# Mutations in a helical minibinder against dUTP diphosphatase

A phenylalanine on a loop of the target, dUTP diphosphatase, is the most distinctive residue of this site, which also takes in a helical stretch and several strand residues. A 78-residue minibinder faces it with its second and third helices. All structures and binding changes here come from computational prediction, with no laboratory measurement behind them.

Target sequence: MRKFEVVKAYLDKGINLPKRATKHSAGYDIECAERVEIKPGEIVKIPTGLKVSMPHDEALFVYPRSSLGIKKGLVTSNAVGVVDSDYYNNQDNEGHLMIPLLNFSKDVVVIEKGERVAQGIFHKFYLTDDDLASDNQRTGGFGSSGK

Starting binder: GRRRLRRRVRRVVRRVVDDPDATTETALEALREIERLLRRVLRRGGSEDDERLALFAMEILADAAVEHMAAVERAAAR

Predicted complex (target, then binder):
């Protein structure tokens, strides 16, 4: 069960849900939600207006477009973004997907609404045999006796 | 070709990563140098591997720039 949705703040902003570029593309094209200006040396989180739900054994890997670096002097500050299933509808930002971009050029760079900024690909992942997060939840009674 | 590009890209990255005195501006200049190399390679019919190498180097340098910006902010807040 994988679904892209529009976050509340962008419901009236004409956000396009991601589409694959061709019938055999693995990734979903993700667009910039509003016009953004990025000053030289500045890092800006590009809003997409989107959130995503997925099975708990999957993550969305967000790959910035290489043409941003070549054509606009932009580069992601975090390489590939990994979006966990727990990010969806979190209390801080509703799971709003944002793509951090650094302007390494000497000019102001503009990204227009609707401009494709990244591609998202769903990946299945696996846990190690000694996954501590699972152990912590199983021992939720730590200090339950107060000792 | 590819060996010379790889050696050049490595040298540019090391100038930032291996230098304890590197600054945010040092990293930004390195990013611009890698972008110029990439443009030259693409104009001359460079390979997809060359493009991936340059983009990967740019990501490493971007991380370095961000880390330095955070360090400067911490020092200024003191």

At the start, the binder's Leu28, Leu31, Arg32, Glu35 and Met58 surround that phenylalanine, Phe104, while its Leu38, Arg39 and Leu42 meet target Ile70. Every mutation is in the binder, and each candidate is built from and compared with the baseline, the best design so far.

## Glutamine in place of Glu35

Gln35 is predicted to stabilize the complex greatly, and this candidate becomes the baseline. The glutamate, on helix 2, simply rests against target Phe104. Glutamine keeps that contact and hydrogen-bonds to the backbone of target Gly69 and Ile70, while binder Arg39 gains a bond to the backbone of target Lys71. The likely reason is that an amide can donate hydrogen bonds to backbone carbonyls, which a charged carboxylate cannot.

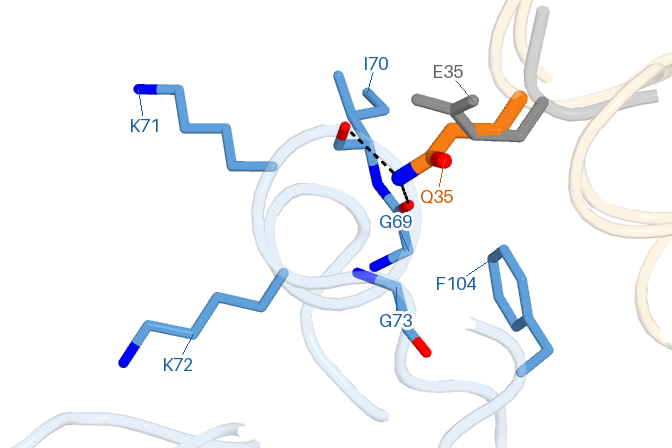
Glutamine (orange) in place of Glu35 (gray), with target residues including Gly69, Ile70 and Phe104 in blue. These views use one predicted model apiece and draw its polar contacts as dashes; the discussion ignores those that don't recur across predictions.

## Isoleucine in place of Leu31, phenylalanine in place of Glu59

With Ile31 and Phe59, the design is predicted to bind worse, so the baseline stands. Leu31 touches target Val75 and Phe104 in the baseline, but isoleucine reaches only Phe104. On helix 3, Phe59 adds target Asn78 to the existing contact with Ala79, and binder Arg39 loses its bond to target Lys71. Either mutation could be responsible.

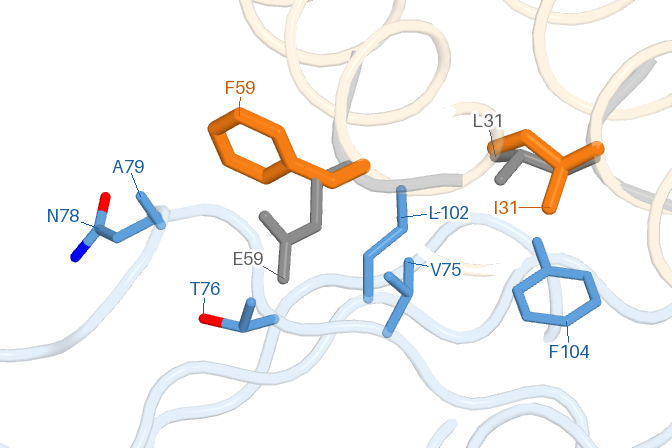
Phenylalanine in place of Glu59 and isoleucine in place of Leu31, near target Val75, Asn78, Ala79 and Phe104.

## Methionine in place of Leu31, glutamine in place of Glu59

The candidate carrying Met31 and Gln59 is superior by the score, and both are kept. Methionine stays against target Phe104 and trades Val75 for Leu102, while glutamine touches target Val75 as well as Ala79. A long, flexible side chain may fit this hydrophobic patch well, and removing a nearby charge may help, but the two effects are not separated.

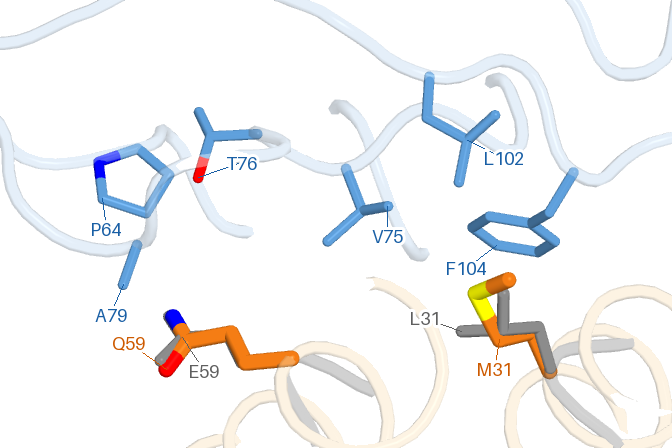
Glutamine in place of Glu59 and methionine in place of Leu31, with target Val75, Ala79, Leu102 and Phe104.

## Isoleucine in place of Val12, glutamate in place of Leu42, leucine in place of Met58

Together, Ile12, Glu42 and Leu58 are predicted to stabilize the complex, and all three enter the baseline. Position 12, on helix 1, has no lasting target contact. Glu42 only grazes target Ile70, where leucine packs, and Leu58 takes over the contact with target Phe104. Binder Met31 now also reaches target Val75, which may reflect a snugger fit, though no single mutation can be credited.

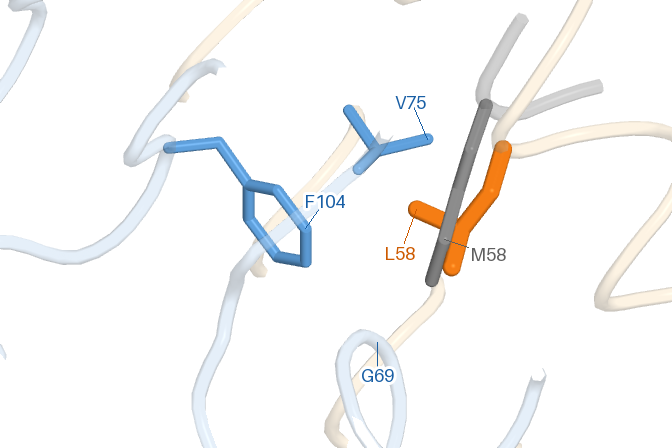
Leucine in place of Met58, beside target Gly69, Val75 and Phe104.

## Aspartate in place of Phe56

Asp56 leaves predicted binding essentially unchanged and is not adopted. Neither side chain at this helix 3 position makes steady contact with the target, which probably explains why so drastic a chemical change is tolerated.

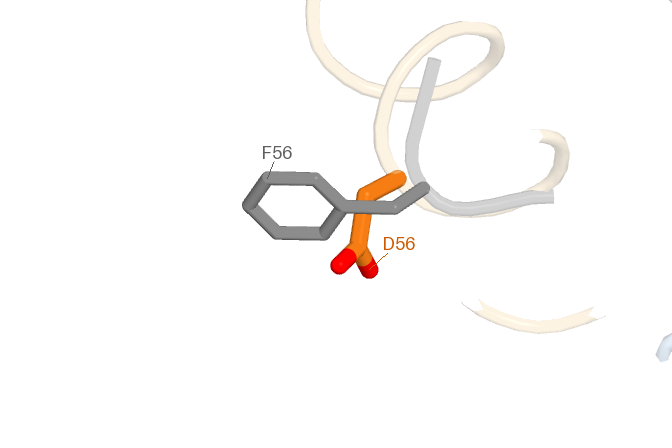
Aspartate in place of Phe56, with no target residue near enough to draw.

## Threonine in place of Leu28, tyrosine in place of Glu42

Thr28 with Tyr42 is far inferior by the score, and the pair is dropped. Leu28 spans target Leu102 and Phe104, whereas the smaller, more polar threonine touches only Phe104. Binder Met31 also loses target Val75. Tyrosine packs against target Ile70, and new hydrogen bonds appear elsewhere to target Ser66 and Thr76, but these apparently cannot make up for thinner hydrophobic cover.

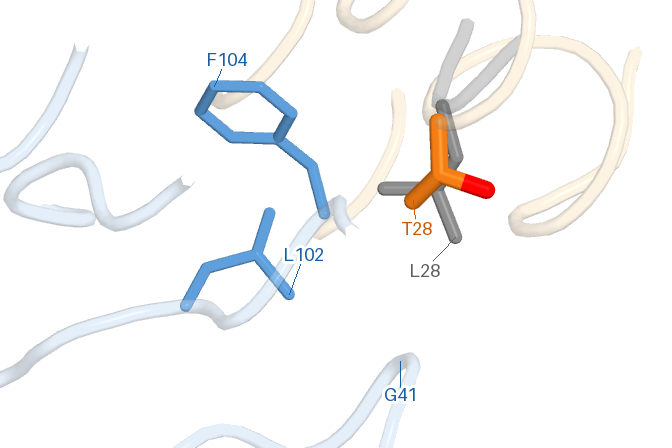
Threonine in place of Leu28, near target Gly41, Leu102 and Phe104.

## Alanine in place of both Leu55 and Val66

The two alanines are predicted to destabilize the complex, and neither is kept. In the baseline, Leu55 lies against target Ser66 and Val66 against target Ser77. Alanine's methyl group scarcely reaches either partner, suggesting that at least one of these helix 3 positions needs its bulk.

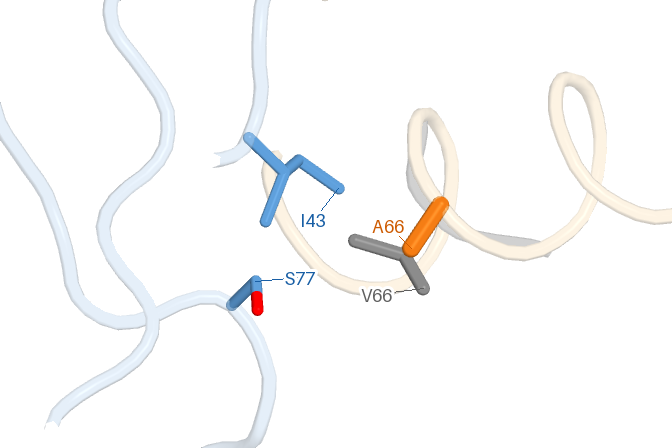
Alanine in place of Val66, facing target Ile43 and Ser77.

## Leucine in place of Met31, asparagine in place of Gln35, glycine in place of Gln59

This candidate is predicted to bind far worse and is set aside. Asn35 still bonds to the backbone of target Gly69 and Ile70, but Leu31 gives up target Val75 and Leu102, and Gly59 leaves target Ala79. Binder Arg39 and Leu58 also lose target Lys71 and Phe104, respectively. Glycine may loosen helix 3 too, so several causes are plausible.

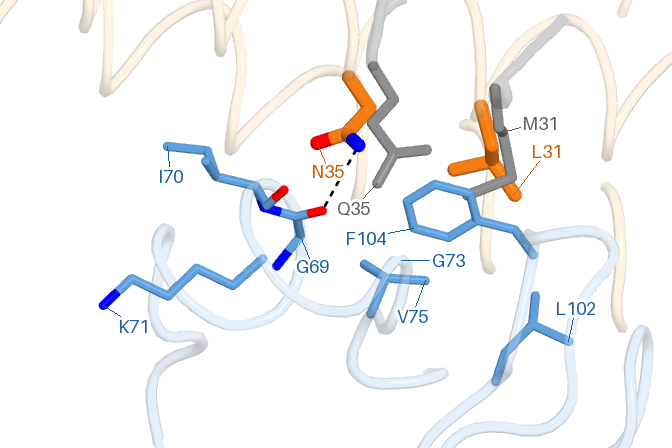
Asparagine in place of Gln35 and leucine in place of Met31, with target Gly69, Ile70, Val75, Leu102 and Phe104.

## Isoleucine in place of Leu55, leucine in place of Ala62, arginine in place of Met69

By the score, this trio is inferior to the baseline, which stays. Ile55 keeps the contact with target Ser66, and Arg69 gains a hydrogen bond to the backbone of target Gly41. Where Ala62 touches only target Val75, leucine also meets Thr76, Ser77 and Leu102. Binder Met31 loses Val75, hinting at crowding, but the contacts do not clearly explain the decline.

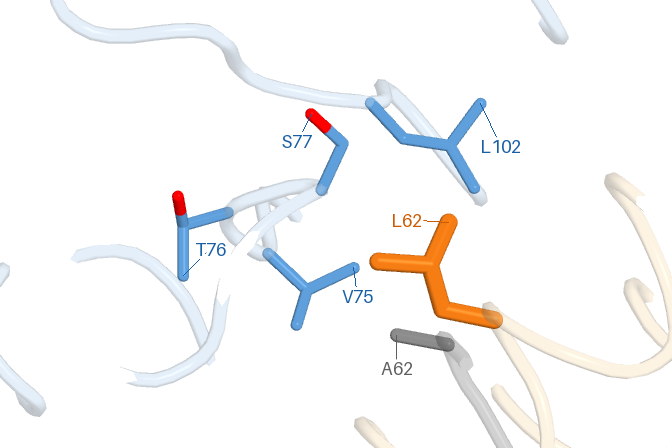
Leucine in place of Ala62, against target Val75, Thr76, Ser77 and Leu102.

## Aspartate in place of Arg32, phenylalanine in place of Leu38, leucine in place of Met69

A large destabilization is predicted for these mutations, and none is retained. Arg32 hydrogen-bonds to the backbone of target Phe104 and lies along that loop as far as Lys106. Aspartate removes the like-charge pairing with the lysine but hardly reaches the loop, a plausible source of the loss. Phe38 stays on target Ile70, while Leu69 loses the methionine's faint contacts.

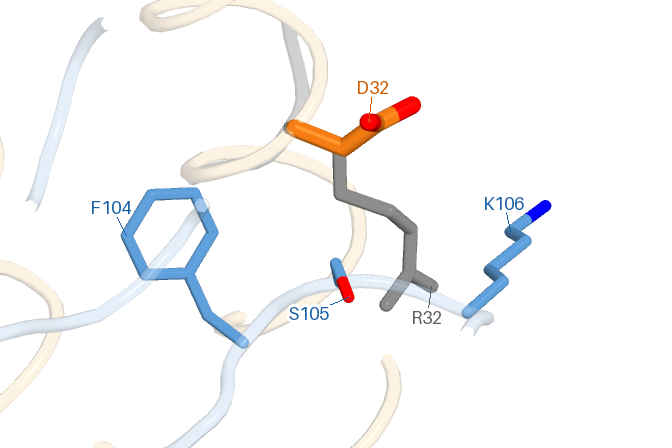
Aspartate in place of Arg32, near target Phe104, Ser105 and Lys106.

## Isoleucine in place of Val41, glutamate in place of Val72

The design with Ile41 and Glu72 is predicted to bind better and becomes the baseline. Neither position, on helices 2 and 3 respectively, steadily touches the target before or after, so the contacts offer no explanation. Both new residues favor helices more than valine does, which makes an effect on the binder's own fold possible.

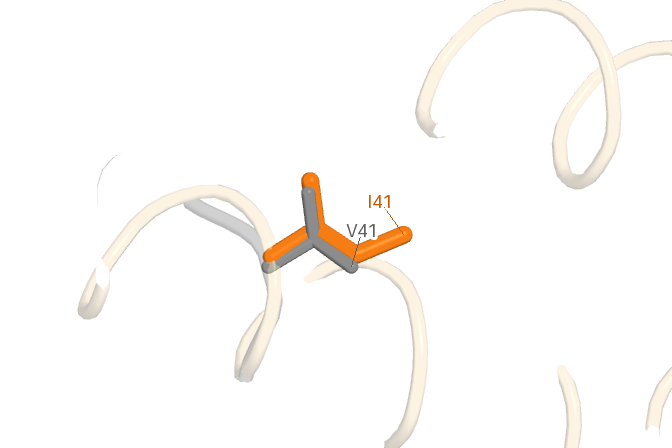
Isoleucine in place of Val41, too far from the target for any of its residues to appear.

## Asparagine in place of Gln35, leucine in place of Ala65

Asn35 and Leu65 make a far inferior candidate by the score, and both are discarded. One methylene shorter than glutamine, asparagine here bonds to target Gly69 but no longer to Ile70, and binder Arg39 loses its bond to target Lys71. Leu65 packs against target Leu102, which alanine only brushes, but binder Leu28 loses that same partner. Weaker backbone bonding is a likely contributor.

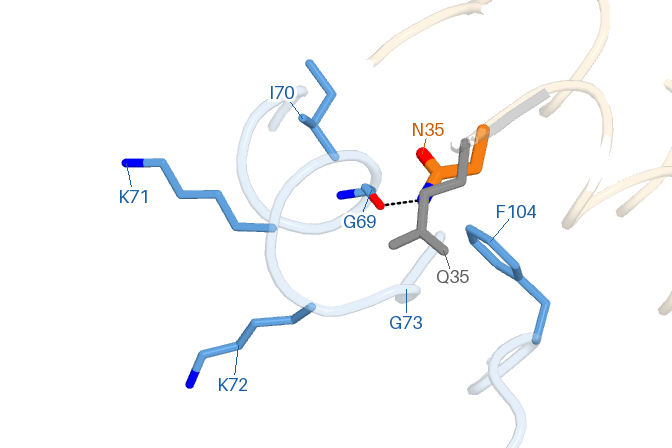
Asparagine in place of Gln35, beside target Gly69, Ile70, Lys71 and Phe104.

## Leucine in place of both Met31 and Gln35

Predicted binding is much worse with the two leucines, leaving the baseline as it is. Leu35 still touches target Ile70 and Phe104, but its hydrocarbon side chain cannot form glutamine's hydrogen bonds. Leu31 again holds only target Phe104, without Val75 or Leu102. The polar and the hydrophobic losses may both matter.

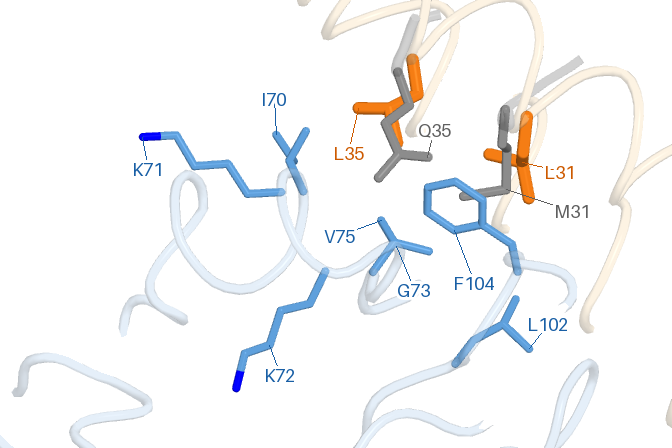
Leucine in place of Gln35 and of Met31, with target Ile70, Val75, Leu102 and Phe104.

## Methionine in place of Glu42, serine in place of Gln59

Met42 with Ser59 is predicted to destabilize the complex and is not carried forward. Methionine restores packing against target Ile70, and serine keeps the contact with target Ala79. Farther along helix 3, however, binder Ala62 and Val66 lose target Val75 and Ser77, so that helix may sit less closely.

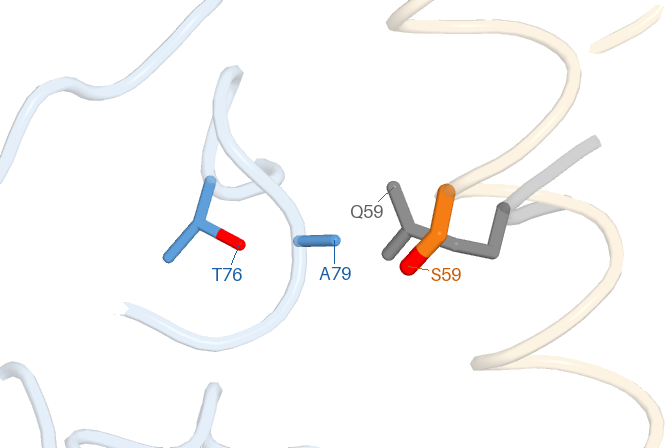
Serine in place of Gln59, near target Thr76 and Ala79.

## Valine in place of Arg32, phenylalanine in place of Gln35, leucine in place of Arg39

This candidate is far inferior by the score and is rejected. The prediction cannot place it reliably on the target, so its contacts are unknown. All three original side chains hydrogen-bond to the target backbone, and none of their hydrophobic replacements can, which probably leaves helix 2 without its anchors.

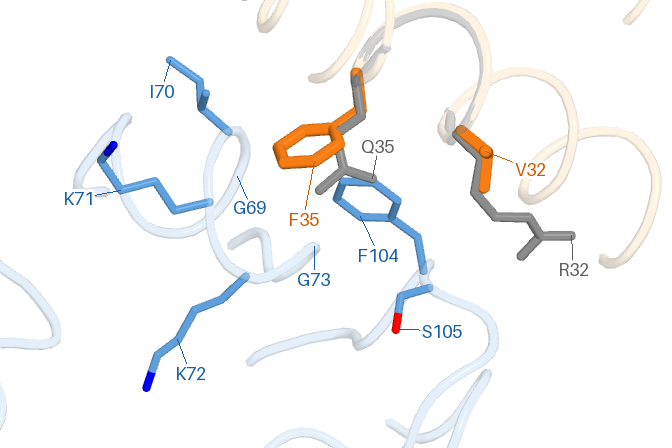
Phenylalanine in place of Gln35 and valine in place of Arg32, laid onto the baseline's pose near target Gly69, Ile70 and Phe104.

## Valine in place of Gln35

Val35 alone is predicted to destabilize the complex severely, so glutamine stays. Valine preserves the packing against target Ile70 and Phe104, yet the backbone bonds to Gly69 and Ile70 vanish, as does the one from binder Arg39 to target Lys71. With no other mutation involved, this is good evidence that packing alone does not satisfy the position.

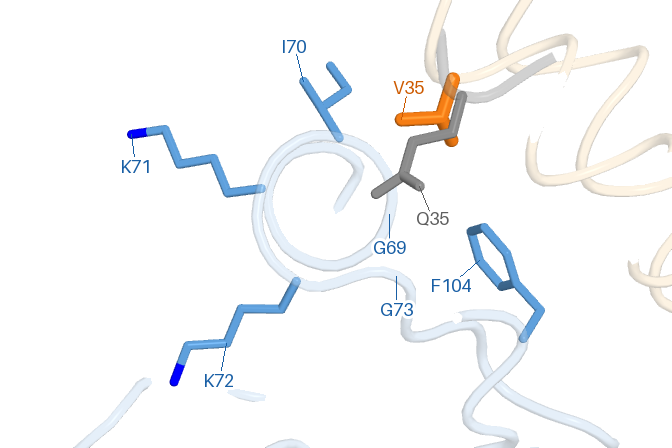
Valine in place of Gln35, facing target Gly69, Ile70, Lys71 and Phe104.

## Valine in place of Leu55, isoleucine in place of Gln59

With Val55 and Ile59, the candidate is predicted to bind worse, and the baseline holds. The new residues keep the old contacts with target Ser66 and Ala79, but binder Ala62 loses target Val75. Both side chains branch next to the backbone and may suit helix 3 less well, though the contacts say little.

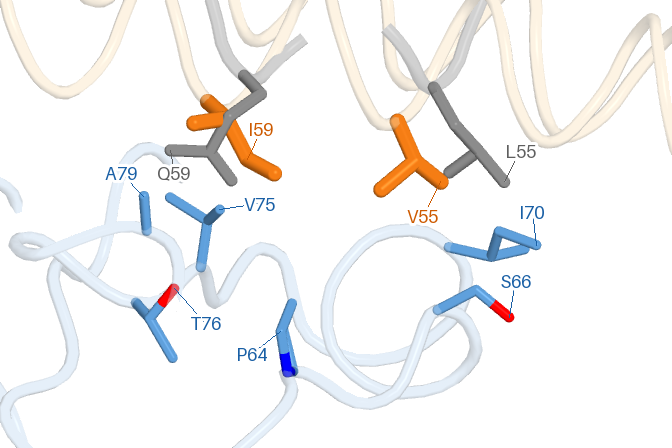
Isoleucine in place of Gln59 and valine in place of Leu55, with target Ser66, Val75 and Ala79.

## Tyrosine in place of Leu28, methionine in place of Leu58

The pairing of Tyr28 and Met58 is inferior by the score and is not kept. Tyrosine retains target Leu102 and Phe104 and adds a backbone hydrogen bond to Gly41, while methionine reaches target Val75 as well as Phe104. Binder Met31 loses target Leu102, so the added contacts may come at the expense of the existing fit.

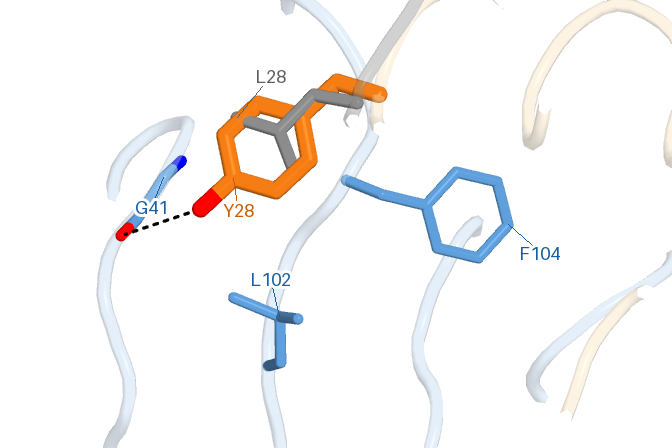
Tyrosine in place of Leu28, beside target Gly41, Leu102 and Phe104.

## The final design

The best design overall is the candidate that introduces Ile41 and Glu72, and it also carries Ile12, Met31, Gln35, Glu42, Leu58 and Gln59. It is predicted to bind far better than the starting binder, with a confidently modelled interface.

Final binder: GRRRLRRRVRRIVRRVVDDPDATTETALEAMREIQRLLRRIERRGGSEDDERLALFALQILADAAVEHMAAEERAAAR

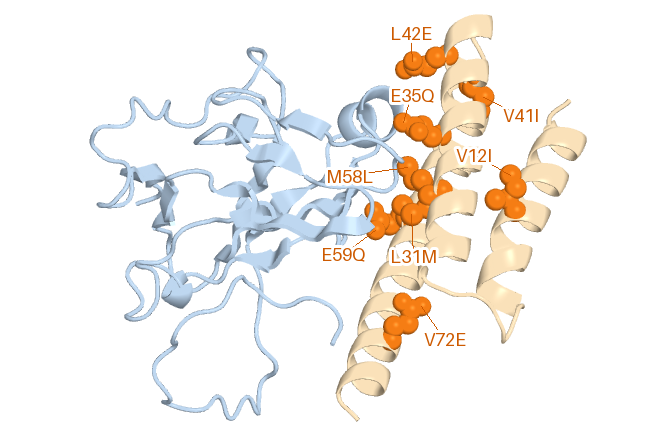
The whole final complex, with the target pale blue, the binder pale orange and side chains that differ from the start as orange spheres.

## What this target wants from a binder

Above all, the predictions favor long hydrogen-bond donors on helix 2 that reach the target's backbone. Glutamine at binder position 35, bonding to target Gly69 and Ile70, has the clearest support. Binder Arg32 and Arg39 appear to play similar roles at target Phe104 and at Ile70 and Lys71, although neither is tested alone.

Around target Val75, Leu102 and Phe104, the favored binder residues are aliphatic: Leu28, Met31 and Leu58, with a small Ala62. Binder Leu38 covers target Ile70, while Leu55, Gln59, Val66 and Met69 extend the interface along helix 3. These preferences rest on combined mutations and are less certain.

The predictions argue against acidic, shorter or hydrophobic replacements for Gln35, against removing the two arginines, and against trimming the packing side chains. Extra bulk is no sure gain either, since candidates with larger residues at positions 28 or 62 add contacts yet are predicted to bind worse.